# Editing an antibody Fv against an HMA domain-containing protein

The target is an HMA domain-containing protein from the Microgenomates group.

Target sequence: MIKKTYKIKGMHCSSCPMLIEGELEDIGVKSRANYQKQIVEVEIEDERVTDEDIRQAVKRAGYEVEI

Starting Fv, numbered sequentially along each chain: VH: QVQLVQSGAEVKKPGSSVKVSCKASGGNFSESLIGWVRQAPGQGLEWVGSVLVPFDITNYARKFQGRVTITADKSSNIAYMELTSLRFEDTAVYYCARSLDEEDDWGLRPGYGAMAVWGQGTTVTVSS VL: QSALTQPPSASGSPGQSVTISCTGTYNYIRNSDYVSWYQQHAGKVPKLMIFEVSKRPSGVPDRFSGSKSGNTASLTVSGLQAEDEADYYCSSFSLRTRLMVFGGGTKLTVL

This is the structural model for those sequences.
Amino acid sequence: MIKKTYKIKGMHCSSCPMLIEGELEDIGVKSRANYQKQIVEVEIEDERVTDEDIRQAVKRAGYEVEI
Amino acid sequence: QVQLVQSGAEVKKPGSSVKVSCKASGGNFSESLIGWVRQAPGQGLEWVGSVLVPFDITNYARKFQGRVTITADKSSNIAYMELTSLRFEDTAVYYCARSLDEEDDWGLRPGYGAMAVWGQGTTVTVSS
Amino acid sequence: QSALTQPPSASGSPGQSVTISCTGTYNYIRNSDYVSWYQQHAGKVPKLMIFEVSKRPSGVPDRFSGSKSGNTASLTVSGLQAEDEADYYCSSFSLRTRLMVFGGGTKLTVL
């Protein structure tokens, strides 16, 4: 299992994390986003999940990853 | 303190519609998940649907899909639930509820789907 | 109803502990951290007692605790008191679909 933290652009309310965490759950990634810190912490169990998969999930939620 | 105040009881005929209002007092309505839950006489709680207010995203339980519309008006802090094509089995108390806001060492953190604040309920009776 | 199963009743004597179960499919309990418990006294609105499986909102006594194992979430009420007599509902929320479900409820009687 790999734990990573990504910086996120565009979170502006306390409900923004729900959208990000939901898209990550859809690709099998457990996560915890924090809108005040503008980050998401992820737990990756499937080594086939890439940074690009994470970026695309965050983008589907309406936000951007800064790596 | 945070409160949800709902519109008054309704008596409706089968086939008609009802629209229940839910006015929030408190500053976090515009960032909240507002849920609607009903309870038929002597029965358990049943989720009807919700609106994620900041994004105007709605989700409905399958049995209500096509008959229910949930909306939110950020300017007035009022959520609405409209149920159409009413049947006798729609007789229930309808609650609105707002998700929990919990603060931890990361700051404010919402309790997703955890309904912490409840309206007083609106009795809807469907009768001929 | 079909998604979350609770026993219809539970009972205990004052001072005892009682555990109420809530069993769901993989997607509702095992794979979800968004399990909540509500207390409802007769004629009253529901009250949130537990969220995120085991967390207590401010003002809920620590004799109420929650846990999960496999497909079953549990609410434990320790040091049972007369005022704990109420209906108890579990719920599960899906981040993926933003859908919510309730269990059928458990009537807790204090003997």
């Amino acid at each position: 299992m790999i734990k990573k933290t990504y910086k996120i652009k565009g979170m502006h309310c306390s409900s923004c994390p729900m959208l990000i965490e939901g898209e990550l759950e859809d690709i099998g990634v457990k996560s915890r986003a924090n809108y005040q810190k503008q980050i998401v912490e992820v737990e990756i169990e499937d080594e086939r999940v890439t940074d690009e998969d994470i970026r695309q999930a965050v983008k589907r939620a309406g936000y951007e990853v800064e790596i | 303190q945070v409160q949800l105040v709902q519109s008054g009881a309704e008596v409706k005929k089968p086939g008609s519609s009802v629209k229940v209002s839910c006015k929030a007092s408190g500053g976090n309505f515009s960032e909240s998940l507002i849920g609607w839950v009903r309870q038929a006489p002597g029965q358990g709680l049943e989720w009807v649907g919700s609106v994620l207010v900041p994004f105007d995203i709605t989700n409905y339980a399958r049995k209500f899909q096509g008959r229910v519309t949930i909306t939110a008006d950020k300017s007035s802090n009022i959520a609405y639930m409209e149920l159409t094509s009413l049947r006798f089995e729609d007789t229930a108390v309808y609650y609105c509820a707002r998700s929990l806001d919990e603060e931890d060492d990361w700051g404010l953190r919402p309790g997703y789907g955890a309904m912490a604040v409840w309206g007083q309920g609106t009795t809807v009776t469907v009768s001929s | 109803q079909s998604a979350l199963t609770q026993p219809p009743s539970a009972s205990g004597s004052p001072g005892q502990s009682v555990t109420i179960s809530c069993t769901g499919t993989y997607n509702y309990i095992r794979n979800s951290d968004y399990v909540s418990w509500y207390q409802q006294h007769a004629g009253k609105v529901p009250k949130l007692m537990i969220f995120e499986v085991s967390k207590r909102p401010s003002g809920v006594p620590d004799r109420f605790s929650g846990s999960k194992s496999g497909n079953t979430a549990s609410l434990t009420v320790s040091g049972l008191q007369a005022e704990d007599e109420a209906d108890y509902y579990c719920s599960s929320f899906s981040l993926r679909t933003r859908l919510m479900v309730f269990g059928g409820g458990t009537k807790l009687t204090v003997l």

All structures and binding effects described here are computed predictions, not measurements.

## Design 1

The starting Fv, our first parent, receives heavy p.Asp104Ser and p.Tyr112Met with light p.Asp33Tyr and p.Leu95Phe. Heavy Asp104 and light Asp33 form salt bridges with target Arg32 and Lys30, respectively. Heavy Tyr112 and light Leu95 lie against the target helix at Met18 and Glu21.

Predicted affinity is sharply down, and no reliable pose emerges. Removing acids that face basic strand residues may contribute.

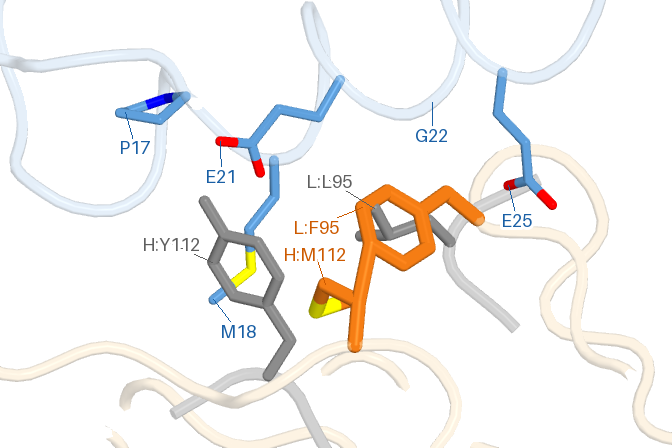
Light p.Leu95Phe and heavy p.Tyr112Met near target Met18 and Glu21, with old side chains gray, new ones orange and target residues blue. In every panel, a dashed line is a polar contact in that particular model; the text counts only contacts that most of the models share.

## Design 2

The edits are heavy p.Glu31Lys, p.Phe55Ser and p.Arg109Ile with light p.Asp33Gly. Heavy Glu31 hydrogen-bonds to target Ser14 and Ser15, while heavy Phe55 covers target Cys13, Ser15, Cys16 and Leu19. Heavy Arg109 sits against the like-charged target Arg32, and light Asp33 pairs with target Lys30.

With these edits, the binder is expected to bind much less tightly. Its placement is uncertain, but serine is probably too small to cover the cysteine patch.

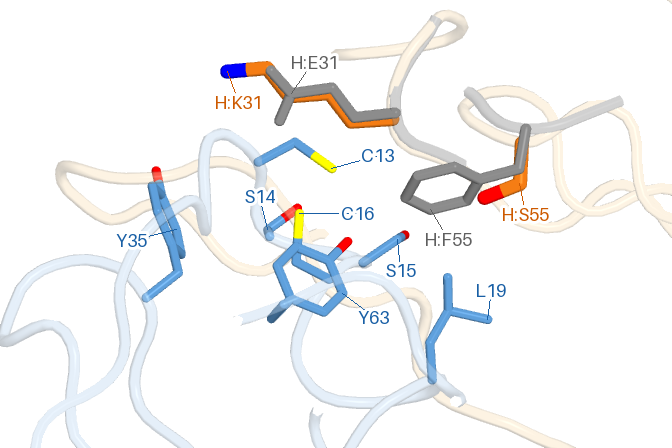
Heavy p.Phe55Ser and p.Glu31Lys, superposed on the parent's pose, near target Cys13, Ser15 and Leu19.

## Design 3

Heavy p.Glu31Ser and p.Asp104Trp accompany light p.Tyr34Met and p.Arg96Gly. Heavy Glu31 engages the target's serines, and light Tyr34 grazes target Glu21. Heavy Asp104 and light Arg96 pair with target Arg32 and Asp26, respectively.

This variant's predicted affinity sinks far below the parent's. There is no dependable model, though the loss of charge partners is a plausible cause.

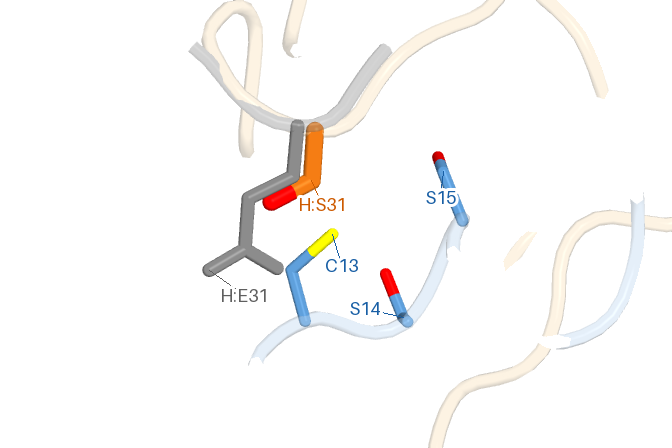
Heavy p.Glu31Ser beside target Cys13, Ser14 and Ser15.

## Design 4

Here heavy p.Arg109Leu joins light p.Asn31Tyr and p.Arg98Ile. Heavy Arg109 leans on target Arg32, light Asn31 brushes target Glu25 and Lys30, and light Arg98 rests on target Met18.

Once edited, the binder is predicted to hold the target far more loosely, with no settled pose. Removing a like-charge contact sounds helpful, and the contacts do not explain the drop.

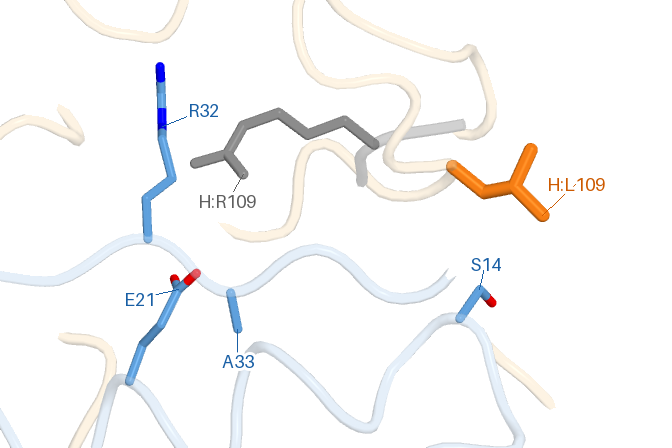
Heavy p.Arg109Leu near target Ser14, Glu21 and Arg32.

## Design 5

This design combines heavy p.Ile57Leu, p.Asp104Met and p.Tyr112Phe with light p.Leu95Phe. Heavy Ile57 just reaches target Leu19, and heavy Asp104 pairs with target Arg32. Heavy Tyr112 hydrogen-bonds to target Glu21 and the Met18 backbone, a stretch also covered by light Leu95.

The set seems to hurt predicted binding badly, and the complex cannot be modelled confidently. Like design 1, it alters heavy 104, heavy 112 and light 95 together, so their effects remain entangled.

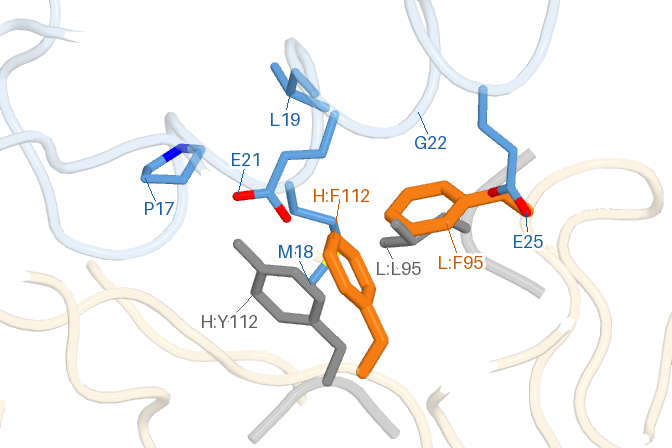
Light p.Leu95Phe and heavy p.Tyr112Phe, superposed on the parent's pose, near target Met18 and Glu21.

## Design 6

The edits are heavy p.Pro54His, p.Leu108Tyr and p.Tyr112Pro with light p.Arg96Lys. Heavy Pro54 touches target Cys13, heavy Leu108 touches target Ser14, heavy Tyr112 lies along the helix, and light Arg96 pairs with target Asp26.

Edited this way, the binder is predicted to bind much more strongly, and it becomes the parent. The pose shifts. Heavy Tyr108 lies across target Arg32, Ala33 and Asn34 and hydrogen-bonds to Glu41, while heavy His54 adds contact with target Ser15. Heavy Pro112 retains target Met18, light Lys96 only skims the helix, and the heavy Asp104 salt bridge goes. A flat ring should suit the strand surface, although no edit is tested alone.

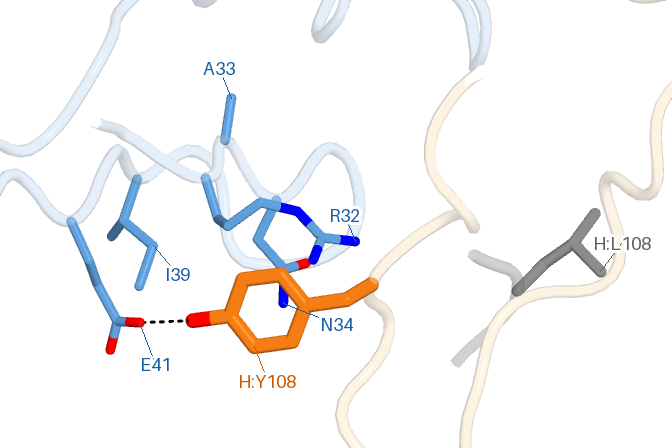
Heavy p.Leu108Tyr near target Arg32, Asn34 and Glu41, with the earlier binder superposed on this design's pose.

## Design 7

Heavy p.Gly107Ser and p.Gly111Ser come with light p.Glu52Tyr. In CDR-H3, Gly107 grazes target Asn34, Tyr35 and Gln36, and Gly111 grazes target Arg32, the salt-bridge partner of light Glu52.

Predicted affinity is down. Heavy Ser107 meets target Gln36, and light Tyr52 rests on target Arg32, which now pairs with heavy Glu102. However, heavy Trp106 loses its backbone hydrogen bond to target Asn34, and heavy Tyr108 leaves target Arg32. The glycines may let this loop fit the strand.

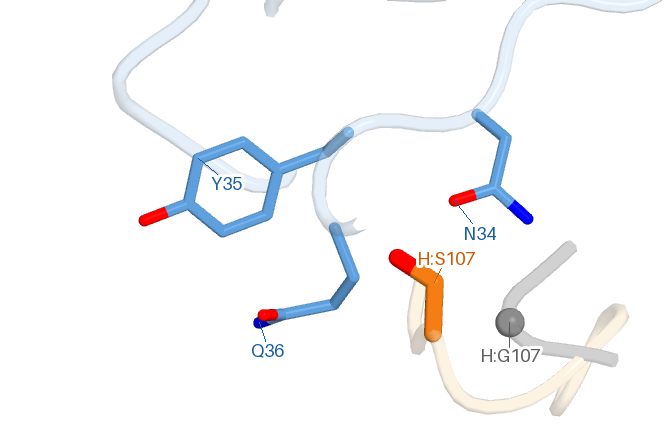
Heavy p.Gly107Ser beside target Asn34, Tyr35 and Gln36.

## Design 8

Next are heavy p.His54Pro, p.Phe55Leu and p.Tyr108Phe with light p.Asn31Pro. Heavy His54 and Phe55 cover the target's cysteine patch, heavy Tyr108 lies on the strand, and light Asn31 hydrogen-bonds to target Glu25.

With these changes, much weaker binding is expected, and no convincing pose is found. Reduced coverage of the cysteines or proline's constraint on CDR-L1 could be responsible.

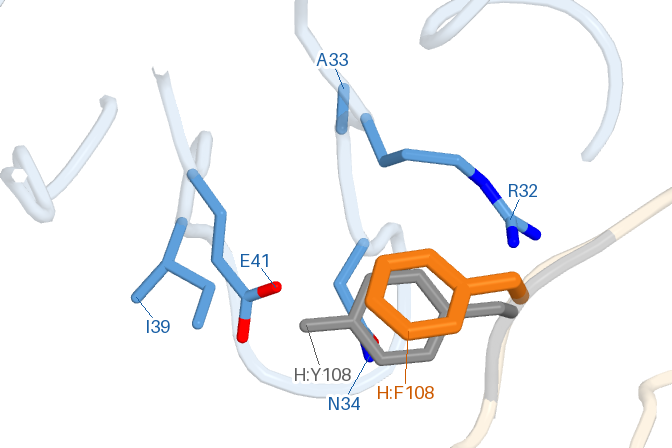
Heavy p.Tyr108Phe near target Arg32, Asn34 and Glu41.

## Design 9

Heavy p.Asp105Glu is combined with light p.Tyr34Asn and p.Ser54Asn. Light Tyr34 brushes target Glu21 and Arg32, while the other residues make no consistent contact.

The variant's predicted affinity rises above the parent's, so these edits carry forward. None of the new side chains holds the target steadily, and light Glu52 loses its salt bridge to target Arg32. The contacts leave this gain unexplained.

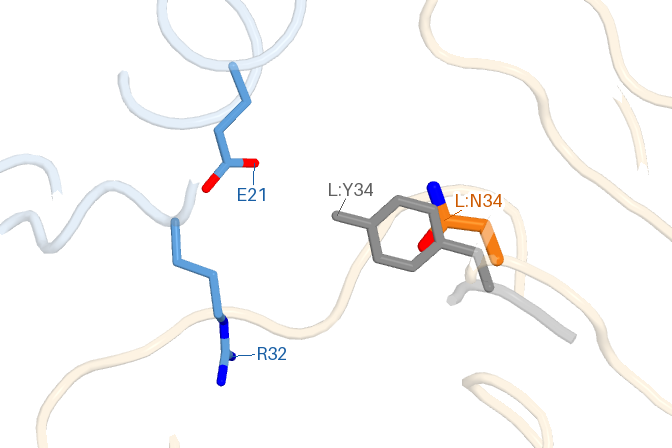
Light p.Tyr34Asn near target Glu21 and Arg32.

## Design 10

The edits are heavy p.Glu31Gln and p.Gly107Val with light p.Asp33Leu and p.Leu95Ser. Heavy Glu31 hydrogen-bonds to target Ser14 and Ser15, and light Leu95 rests on target Glu25. Heavy Gly107 skims the target around Asn34, as light Asp33 does at Lys30.

Once these are in place, modelled binding is far looser and the pose moves. Heavy Gln31 still bonds to the serines, light Leu33 meets target Lys30 and Ser31, and light Ser95 meets target Glu21 and Glu25. But heavy Phe55 slips off target Cys16, and heavy Trp106 loses its backbone bond, as in design 7. This again suggests that heavy 107 is best left without a side chain.

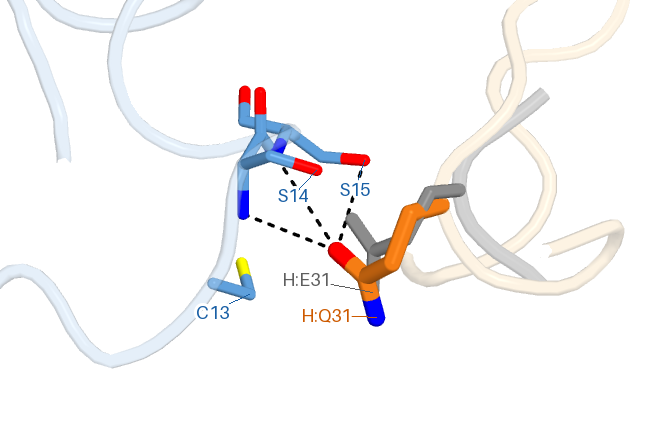
Heavy p.Glu31Gln beside target Cys13, Ser14 and Ser15.

## Design 11

Heavy p.Glu31Tyr and p.Tyr108Thr join light p.Asn31Ala. Heavy Glu31 bonds to the target's serines, heavy Tyr108 spans target Arg32 to Asn34 and Glu41, and light Asn31 hydrogen-bonds to target Glu25 and Lys30.

The combination appears very damaging to predicted binding and yields no trustworthy pose. It disturbs loop, strand and helix contacts at once, which may be more than the interface tolerates.

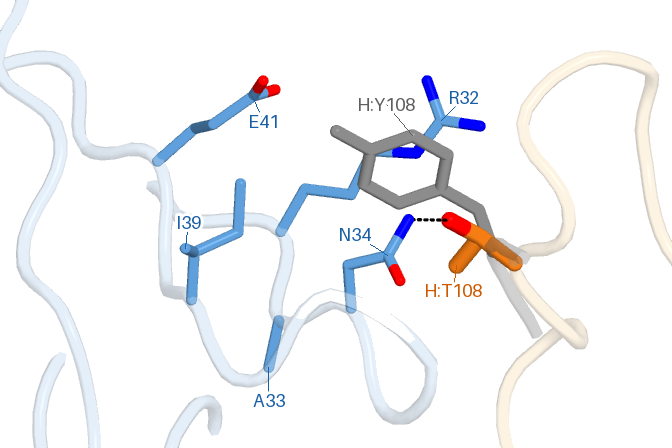
Heavy p.Tyr108Thr near target Arg32, Asn34 and Glu41.

## Design 12

This design carries heavy p.His54Thr, p.Phe55Lys and p.Arg109Tyr. Heavy His54 and Phe55 share target Cys13, and heavy Arg109 touches target Ser15 and bonds to the Ser14 backbone.

So edited, the binder is predicted to bind far less strongly. Heavy Thr54 keeps target Cys13, and heavy Tyr109 reaches target Ser14, Arg32 and Tyr35. Heavy Lys55, however, retains only target Leu19, and heavy Glu31 loses its side-chain hydrogen bonds. A flexible, charged side chain is probably a poor cover for the cysteines.

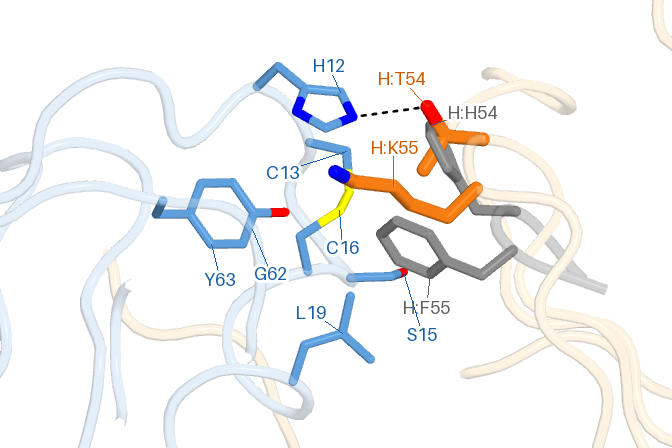
Heavy p.Phe55Lys and p.His54Thr near target Cys13, Cys16 and Leu19.

## Design 13

The edits are heavy p.Ile57Leu, p.Ser99Pro, p.Tyr108Phe and p.Pro110Arg. Heavy Ile57 grazes target Leu19, heavy Ser99 and Pro110 have no lasting contact, and heavy Tyr108 covers the strand and bonds to target Glu41.

Predicted affinity is up, making this the parent. Heavy Phe108 covers the same surface without the hydrogen bond, suggesting that the ring matters more than the hydroxyl and that design 8 suffered from its other edits. The remaining new residues add no direct contact, but heavy Asp104 regains target Arg32 and heavy Leu33 reaches target Met18. Reshaping of CDR-H3 may contribute.

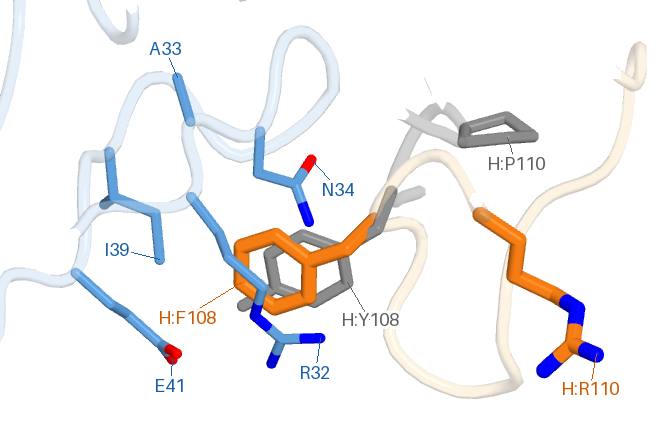
Heavy p.Tyr108Phe and p.Pro110Arg with target Arg32, Asn34 and Glu41.

## Design 14

Heavy p.Phe55Tyr and p.Leu57Pro accompany light p.Lys96Phe and p.Arg98Pro. Heavy Phe55 covers the cysteines, with Leu57 just reaching target Leu19. Light Lys96 now forms salt bridges with target Glu23 and Asp26, and light Arg98 rests on target Met18.

With this set, the binder is expected to bind far less tightly, and its pose is unresolved. Phenylalanine cannot neutralize the helix's acids, and the prolines may distort their loops.

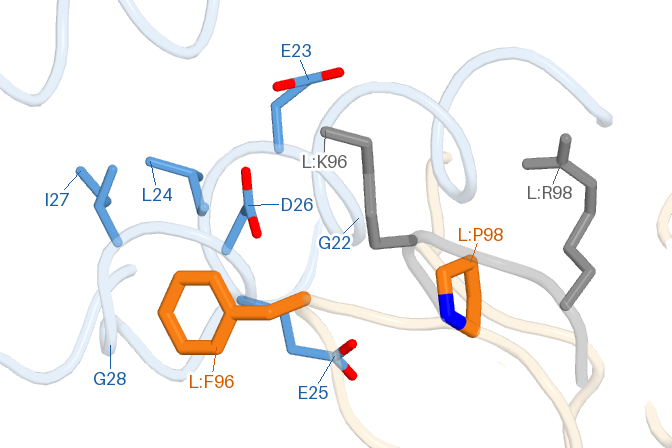
Light p.Lys96Phe and p.Arg98Pro, superposed on the parent's pose, near target Glu23, Glu25 and Asp26.

## Design 15

Here heavy p.Glu31Asp, p.Phe108Pro and p.Pro112Ser join light p.Asn34Lys. Heavy Glu31 bonds to target Ser15, and heavy Phe108 covers the strand. Heavy Pro112 and light Asn34 brush target Met18 and Glu25, respectively.

The variant's computed affinity falls well below the parent's. The shorter heavy Asp31 bonds to target Ser14 instead, and light Lys34 only grazes target Glu25. Heavy Pro108 and Ser112 make no steady contact, and heavy Asp104 and Trp106 lose their bonds to the strand. Without its ring, CDR-H3 probably sits poorly there.

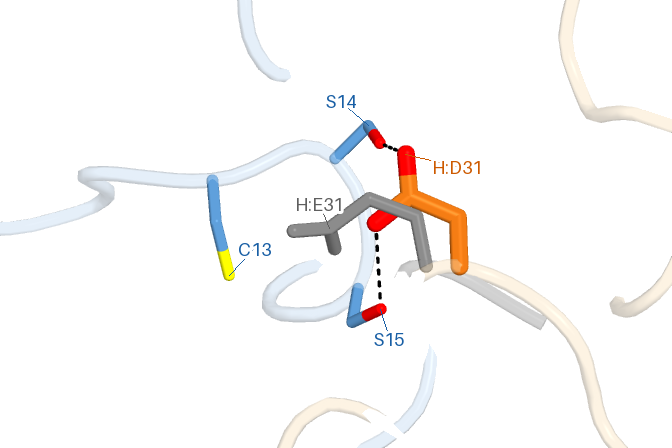
Heavy p.Glu31Asp beside target Cys13, Ser14 and Ser15.

## Design 16

The edits are heavy p.Phe55Arg, p.Asp104Leu and p.Phe108Leu with light p.Leu95Phe. The heavy phenylalanines cover the cysteine patch and strand, heavy Asp104 pairs with target Arg32, and light Leu95 rests on target Met18 and Glu21.

Once changed, the binder is predicted to bind much more loosely. Light Phe95 keeps that packing, but heavy Arg55 leaves the cysteines, touching target Leu19 and bonding to Tyr63. Neither new leucine holds the target, suggesting that hydrophobicity alone is insufficient at heavy 108.

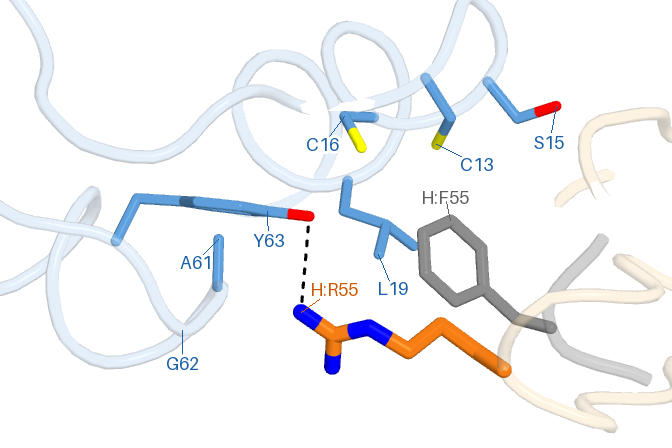
Heavy p.Phe55Arg near target Cys13, Leu19 and Tyr63.

## Design 17

Heavy p.Leu52Asp, p.Phe55Gln and p.Phe108Leu come with light p.Leu95Lys. Heavy Leu52 skims target Ser15, Met18 and Leu19, the heavy phenylalanines cover the cysteines and strand, and light Leu95 sits on target Met18 and Glu21.

These edits seem to hurt predicted binding severely, leaving no credible pose. Both rings are gone, and placing charges beside target Met18 is probably costly.

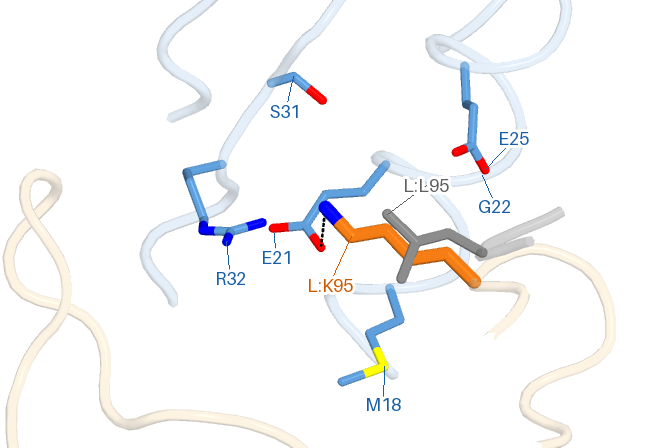
Light p.Leu95Lys near target Met18, Glu21 and Glu25.

## What the target wants

The best design is design 13, which includes the edits carried forward from designs 6 and 9. It has a confidently modelled interface and is predicted to bind far better than the starting Fv.

Final sequence: VH: QVQLVQSGAEVKKPGSSVKVSCKASGGNFSESLIGWVRQAPGQGLEWVGSVLVHFDLTNYARKFQGRVTITADKSSNIAYMELTSLRFEDTAVYYCARPLDEEDEWGFRRGPGAMAVWGQGTTVTVSS VL: QSALTQPPSASGSPGQSVTISCTGTYNYIRNSDNVSWYQQHAGKVPKLMIFEVNKRPSGVPDRFSGSKSGNTASLTVSGLQAEDEADYYCSSFSLKTRLMVFGGGTKLTVL

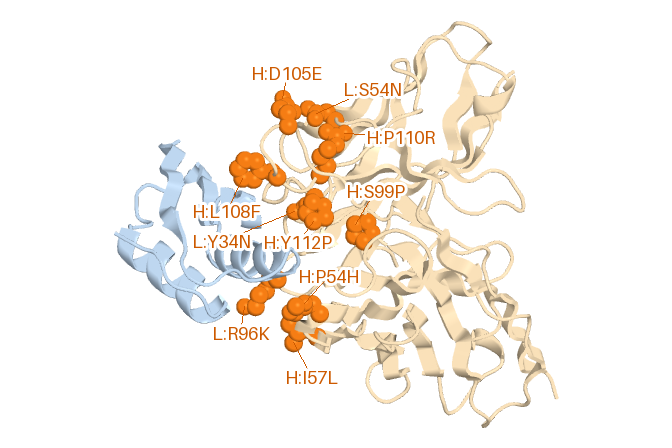
The final complex, with the target pale blue, the binder pale orange and side chains that differ from the start as orange spheres.

Because the edits came in groups, each positional preference is an inference. At the target's cysteine patch, the predictions favor heavy Phe55, flanked by heavy His54, with heavy Glu31 hydrogen-bonding to target Ser15. Every design that replaces Phe55 or Glu31 fares much worse.

On the target's strands, they favor an aromatic ring at heavy 108, either phenylalanine or tyrosine. Heavy Trp106 supplies a backbone hydrogen bond to target Asn34, apparently helped by glycine at heavy 107. The acids heavy Asp104 and light Asp33 complement target Arg32 and Lys30, although design 6 improves without the Asp104 bridge.

Along the helix, they favor nonpolar packing on target Met18 from light Leu95 and heavy Leu33, alongside light Arg98, and a positive side chain at light 96 for target Glu23 and Asp26.

The models argue against polar or charged residues at heavy 55, nonaromatic residues at heavy 108, replacing light Leu95 or the CDR-H3 glycines, and stripping away the charges that match the target's own.